Q: What surface of the target does the binder cover?

A: A largely hydrophobic patch of strands, helices and loops, with acidic side chains at its rim. The target is a beta-ketoacyl synthase N-terminal domain-containing protein from unclassified Bacteroidota, possibly just one domain of it. The 64-residue minibinder meets it with a strand and a helix.

Q: These are the starting sequences.

Target: MINIDIQKRVEINKNTILVNGIESFSYTENNDFNLFIKSIYKSLNINYPKFYKMSNLCKLGFIASEVLLKDINLTSIDKNKVGVILSNFSSSLQIDIEYQNTIKNIPSPGVFVYTLPNIITGEICIRNGFRGEELFLIQKNFNKEFIFNYVENLFIEGNTTLCISGWVEFDSLGIYHADLYLLKKITLK

Binder: MKFDIYTFRIGDTEVQIAIESDNGKYFIYLWIGRKDDFLASGIDSEEEARRVAKRLINALRALQ

A model of the two together, with the target as the first chain:
Amino acid sequence: MINIDIQKRVEINKNTILVNGIESFSYTENNDFNLFIKSIYKSLNINYPKFYKMSNLCKLGFIASEVLLKDINLTSIDKNKVGVILSNFSSSLQIDIEYQNTIKNIPSPGVFVYTLPNIITGEICIRNGFRGEELFLIQKNFNKEFIFNYVENLFIEGNTTLCISGWVEFDSLGIYHADLYLLKKITLK
Amino acid sequence: MKFDIYTFRIGDTEVQIAIESDNGKYFIYLWIGRKDDFLASGIDSEEEARRVAKRLINALRALQ
Repeated sequence: MINIDIQKRVEINKNTILVNGIESFSYTENNDFNLFIKSIYKSLNINYPKFYKMSNLCKLGFIASEVLLKDINLTSIDKNKVGVILSNFSSSLQIDIEYQNTIKNIPSPGVFVYTLPNIITGEICIRNGFRGEELFLIQKNFNKEFIFNYVENLFIEGNTTLCISGWVEFDSLGIYHADLYLLKKITLK
Repeated sequence: MKFDIYTFRIGDTEVQIAIESDNGKYFIYLWIGRKDDFLASGIDSEEEARRVAKRLINALRALQ
């Protein structure tokens, strides 16, 4: 049995950020996601101009990962052994549309670049230099136990020692939710 | 584009898994009973897709 240690948890919804269940930021002046997410970007002193071209879903996942990794010492970590395993439901609609179309071809470039779920995991990996397992799952609901079992199996295989995993959702109604965990492999001596 | 569906059981639950390739990317579909759809994306090779599929199945078995 491999033990998983939860190093940190970040939740973002309703213009509020919880870190390990404790509110660390709230933007209550209005419900504008764009103002909310940009204020966090600026408060973290991030310099990543590509951020402004991301979809809202990608912005949410990217910022959640930046908050998650804040104050985490990555200098001694083998970045070839850091994975990113995320999930949501809204991406299933996009994939169902593409699957049902007979042409199943290249979508228009403007839609394709930032509507696919794997763009979120890719941006996080590029930003941080992570080169481990990179996966995006489509599920009807966030199934934490299932995803943690997947990560535990990944840790058992020995090629991963740290993993960002969780849920990143931004639906067509503008309702959003991020719930990210930083998971560390524990090897009992 | 290839699309193979494999049907098997985990306990009393019927599970179907399929691997589809499109433009050099591989997609895994997983139906658990008839109620759940899984799609794993961002997979760049068939060999990696098979490894991911195995991990998904093992993670599902661990819930039983």

Where do the results come from?

A: Every structure and outcome is computed, and none is confirmed by experiment.

Q: The first trial is D37I. Binder D37, in strand 4, only grazes target I138, Q139 and K140. How is binding affected?

A: It isn't, really, in the prediction. The pose shifts and the isoleucine meets target I95, without evident benefit. The starting design remains the running best.

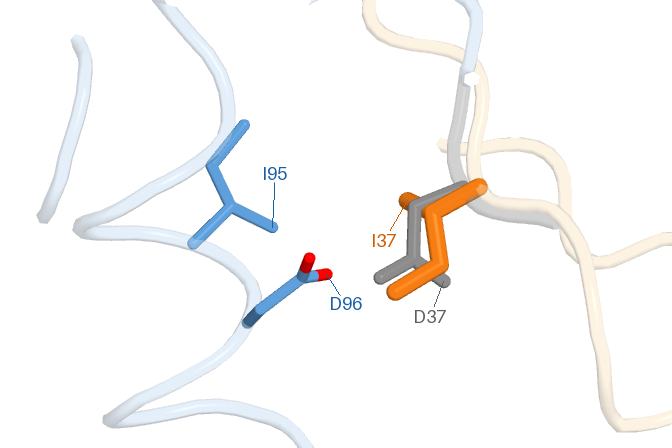
D37I near target I95 and D96, with the old binder overlaid on the new pose: old side chain gray, new orange, target residues blue. In every panel, a dashed line is a polar contact in that particular model; the description keeps to bonds found in a majority of the models.

Q: Binder N23 sits in a loop with no lasting target contact. What is the binding consequence of N23G?

A: Unaltered predicted binding. The pose moves, but glycine makes no lasting contact either, so N23 stays.

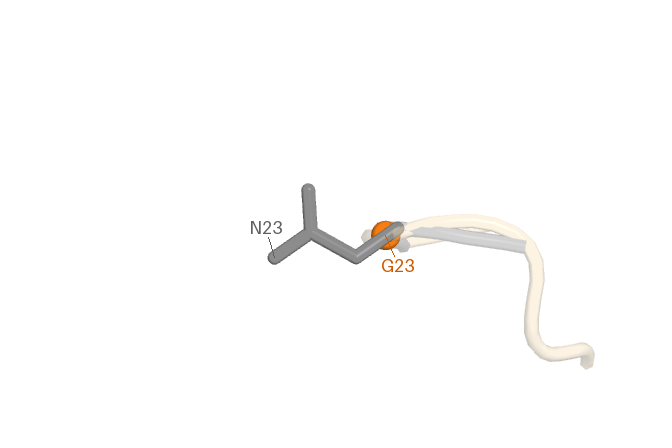
N23G, with no target residue close enough to draw.

Q: Binder S41, in strand 4, shares a backbone hydrogen bond with target F136. How does S41T stack up against the running best?

A: Ahead of it, as modelled. In a shifted pose, threonine keeps that bond and also rests against F136. Its extra methyl probably adds packing, and its branched shape suits a strand. S41T is carried forward.

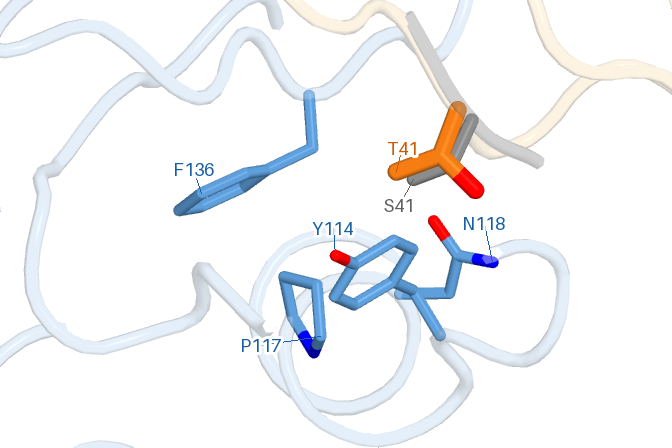
S41T with target Y114, P117, N118 and F136.

Q: Binder F27, in strand 3, lies against target Y114. How would you characterise F27Y?

A: Neutral: predicted binding is unaltered. Tyrosine has no dependable target contact, suggesting that the Y114 contact contributes little. F27 stays.

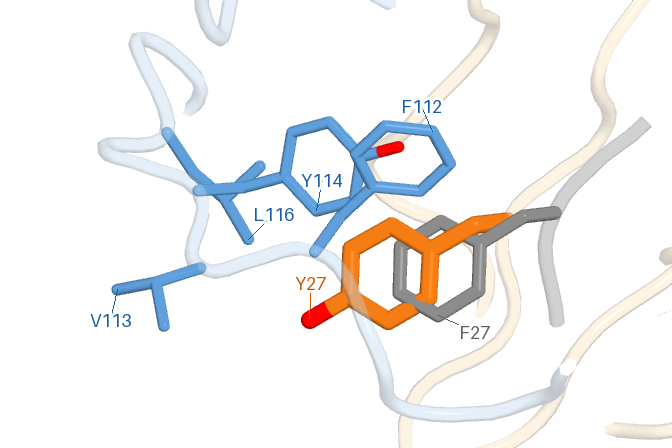
F27Y with target F112, V113, Y114 and L116.

Q: Binder L56, in the helix, nestles against target F146 and Y150. Does L56H strengthen, weaken or preserve binding?

A: It weakens it greatly, by this estimate, and is dropped. The binder can no longer be placed reliably, so new contacts are unknown. A polar ring probably fits poorly against this greasy aromatic surface.

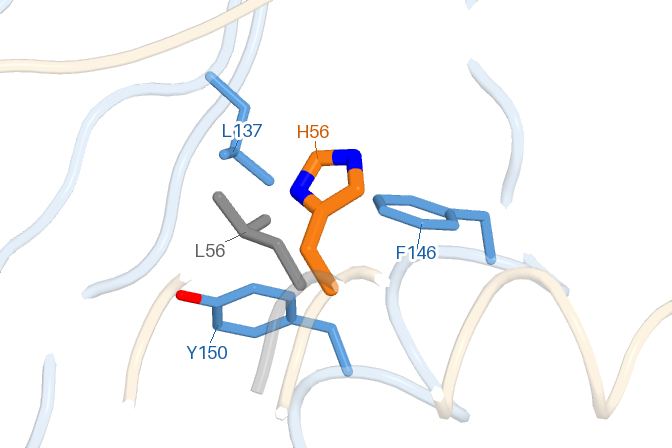
L56H with target L137, F146 and Y150.

Q: Binder L63, at the helix's end, touches target E145 and F146. How is binding affected by L63F?

A: Negatively, in the prediction. Phenylalanine keeps those contacts and reaches target N143, but binder A59 loses its backbone hydrogen bond to target N149. The rigid ring may nudge the helix out of position. L63 stays.

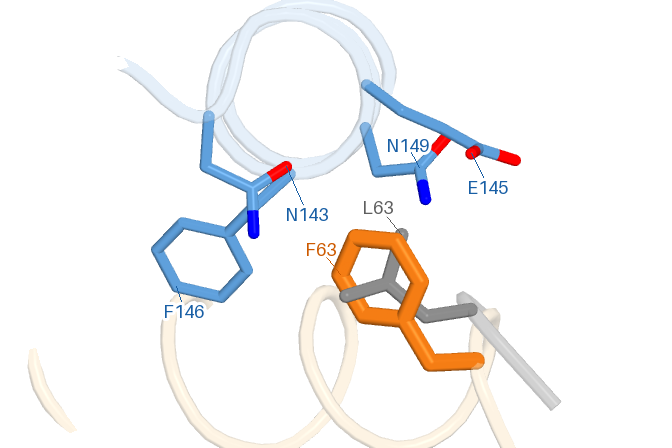
L63F with target N143, E145, F146 and N149.

Q: Binder R55, in the helix, forms salt bridges with target E133 and E157, hydrogen-bonds to Y150, and leans on Y150, L154 and E157. What is the consequence of R55W?

A: Sharply reduced predicted binding, with no trustworthy placement of the binder. Tryptophan cannot pair with the glutamates, and its bulk may not fit where the flexible arginine lies. R55 stays.

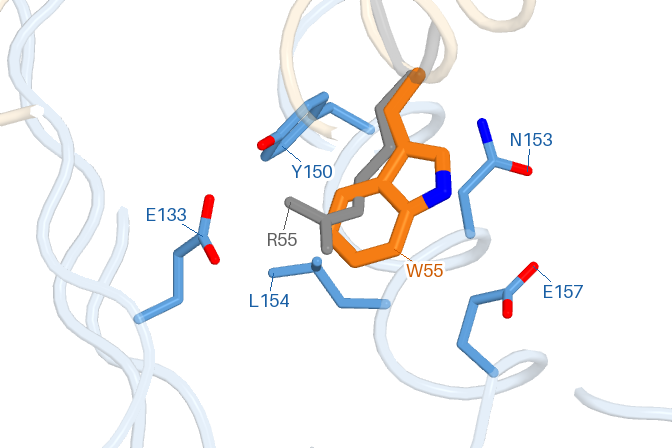
R55W with target E133, Y150, N153, L154 and E157.

Q: Binder W31, in strand 3, rests on target Q100 and I103. How does W31R compare with the running best?

A: Roughly level, as computed. Arginine finds no stable partner, while binder L39 gains contact with target I95. The mutation is not kept.

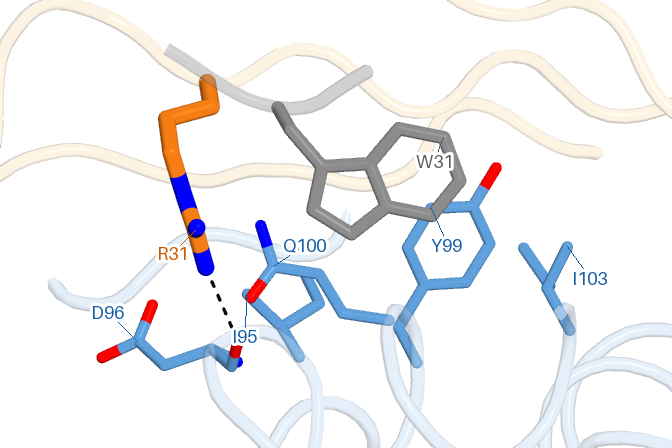
W31R with target I95, D96, Y99, Q100 and I103.

Q: And W31V, replacing that same tryptophan against target Q100 and I103?

A: Neutral: modelled binding is unaltered. Valine makes no persistent contact, the pose shifts, and binder F27 leaves target Y114. Since both a charged and a small replacement are tolerated, the tryptophan's contacts seem dispensable. W31 nonetheless stays.

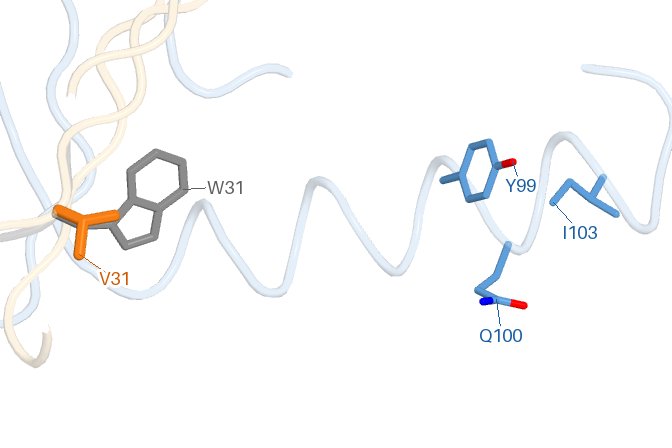
W31V with target Y99, Q100 and I103.

Q: Binder G42, in strand 4, hydrogen-bonds through its backbone to target N118. Does G42V strengthen, weaken or preserve binding?

A: It strengthens it, by this estimate, and is carried forward. Valine trades that bond for packing against target L116, and the pose shifts. Binder F38 moves from target Q139 and F146 to F89 and K140, binder L39 gains target L137, and binder F27 loses target Y114. Valine plausibly adds hydrophobic contact and stiffens the strand, though the rearrangement may also contribute.

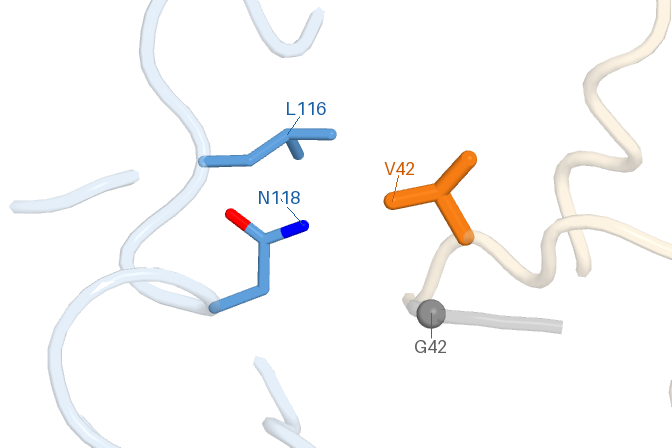
G42V with target L116 and N118.

Q: Binder L39, in the same strand, now touches target L137, Q139 and F146. How is binding affected by L39I?

A: Positively, in the prediction. Isoleucine keeps Q139 and F146 but loses L137, while binder F38 regains target Q139. The contacts alone don't explain the gain; isoleucine's preference for strands may help. L39I joins the running best.

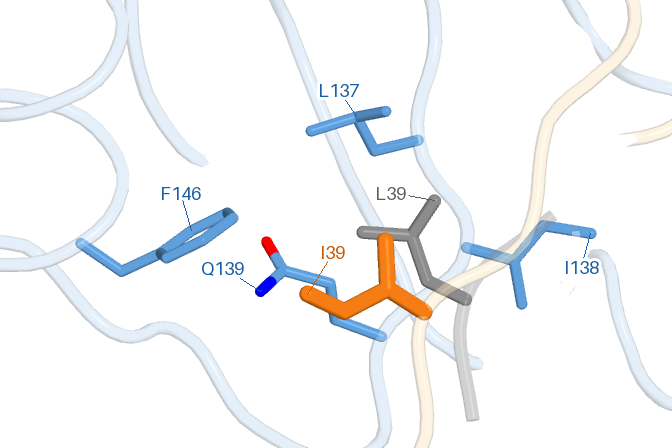
L39I with target L137, I138, Q139 and F146.

Q: What is the consequence of L63M, where the binder's leucine touches target E145 and F146?

A: Unaltered predicted binding. Methionine keeps the same partners, and its flexible chain may adapt where phenylalanine's ring does not. L63 stays.

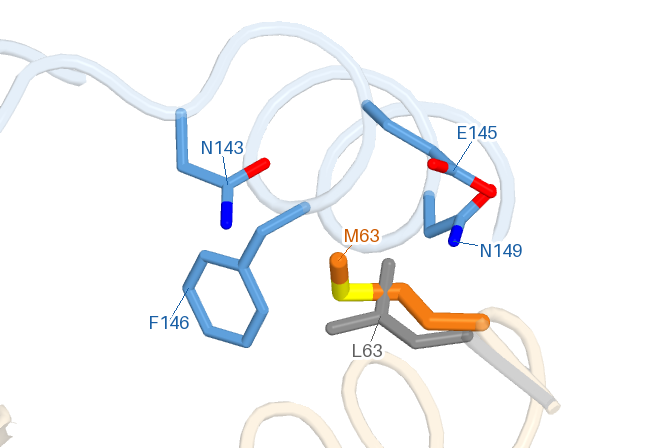
L63M with target N143, E145, F146 and N149.

Q: Binder L56 currently sits against target L137, F146 and Y150. How does L56R stack up against the running best?

A: Far behind it, as modelled, and it is discarded. No reliable binding arrangement emerges. Burying a charge among these hydrophobic side chains is probably costly, consistent with the histidine result.

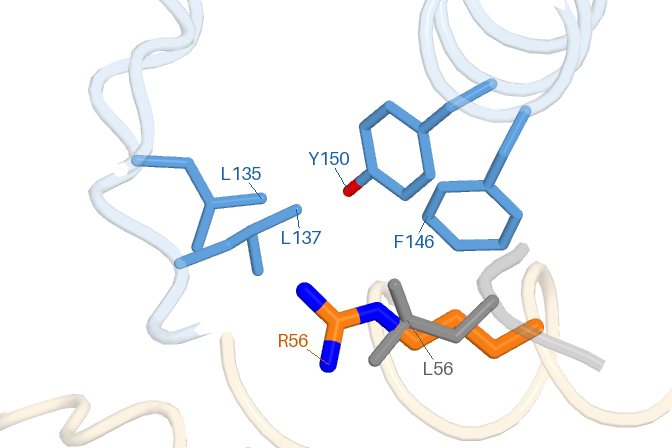
L56R, overlaid on the earlier design's pose, with target L135, L137, F146 and Y150.

Q: Binder E48, in the helix, lies near the similarly charged target E133. How would you characterise E48K?

A: Neutral: predicted binding is unaltered. Lysine hydrogen-bonds to the backbone of target E134, but the pose shifts and binder Y29 loses target F112. These changes may cancel, or the repulsion may be mild to begin with. E48 stays.

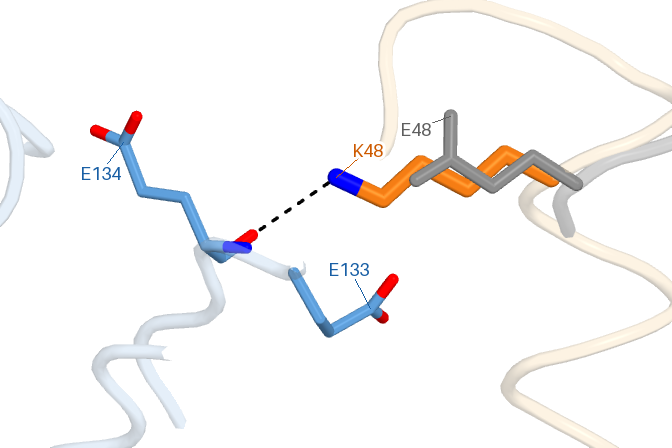
E48K with target E133 and E134.

Q: Binder F38, in strand 4, contacts target F89, I97, I138, Q139 and K140. Does F38Y strengthen, weaken or preserve binding?

A: It preserves it, by this estimate. Tyrosine retains only F89 and K140, and binder Y29 loses target F112. The contacts don't explain why this costs so little. F38 stays.

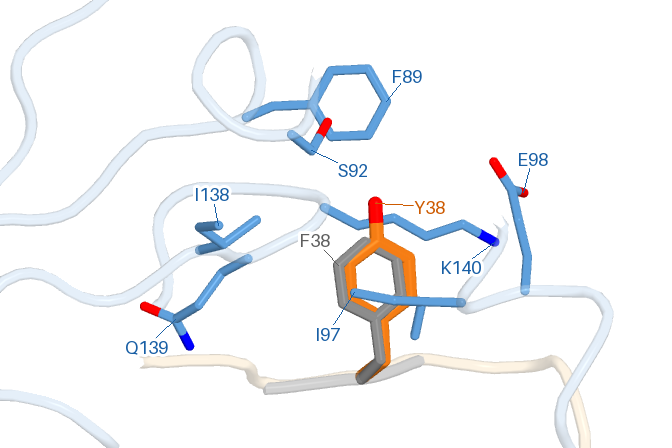
F38Y with target F89, I97, I138, Q139 and K140.

Q: How is binding affected by L56I, given the binder leucine's contacts with target L137, F146 and Y150?

A: It isn't, really, as computed. Isoleucine loses L137 but holds both aromatic rings. Alongside histidine and arginine, this suggests that a nonpolar side chain of about this size matters more than its exact branching. L56 stays.

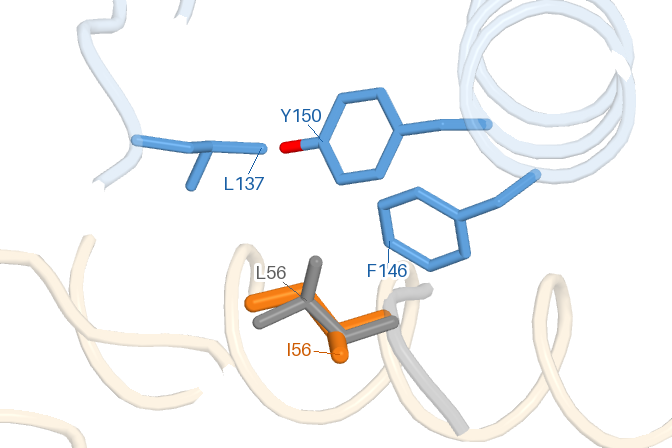
L56I with target L137, F146 and Y150.

Q: Binder Y29, in strand 3, lies against target F112. What is the consequence of Y29F?

A: Unaltered predicted binding. Phenylalanine keeps that contact, and binder I5 gains one with target I106. The hydroxyl appears unnecessary, but removing it brings no clear gain, so Y29 stays.

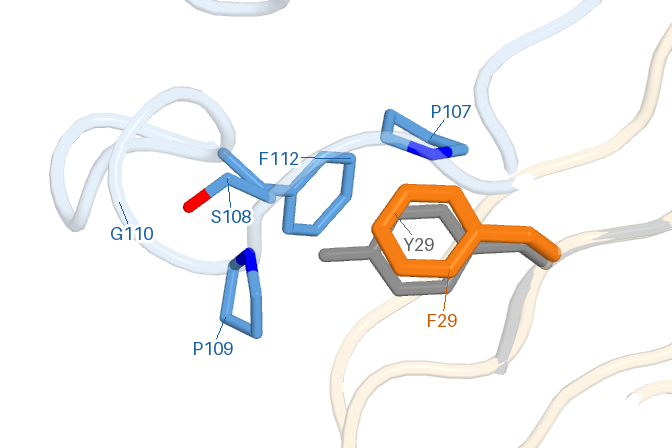
Y29F with target P107, S108, P109, G110 and F112.

Q: Which design is best overall?

A: The one carrying S41T, G42V and L39I. Its interface is modelled with confidence, and its predicted binding is far better than the starting design's.

Final binder: MKFDIYTFRIGDTEVQIAIESDNGKYFIYLWIGRKDDFIATVIDSEEEARRVAKRLINALRALQ

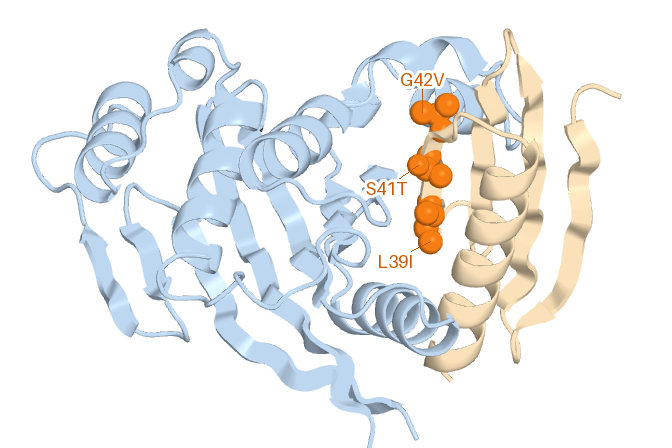
The final complex, target pale blue and binder pale orange, with side chains that differ from the start as orange spheres.

Q: What does this target want from a binder?

A: The predictions favour branched side chains along binder strand 4: I39 against target Q139 and F146, T41 against target L135 and L137 with a hydrogen bond to the F136 backbone, and V42 against target L116. Between them, binder A40 pairs its backbone with target I138.

On the binder's helix, they favour arginine at 55, bridging target E133 and E157; leucine or isoleucine at 56, against target F146 and Y150; and leucine or methionine at 63. They argue against tryptophan at 55, polar or charged residues at 56, and a bulky ring at 63. Binder positions 23, 27, 29, 31, 37, 38 and 48 tolerate the mutations tried, so a contact gained or lost there need not change predicted binding.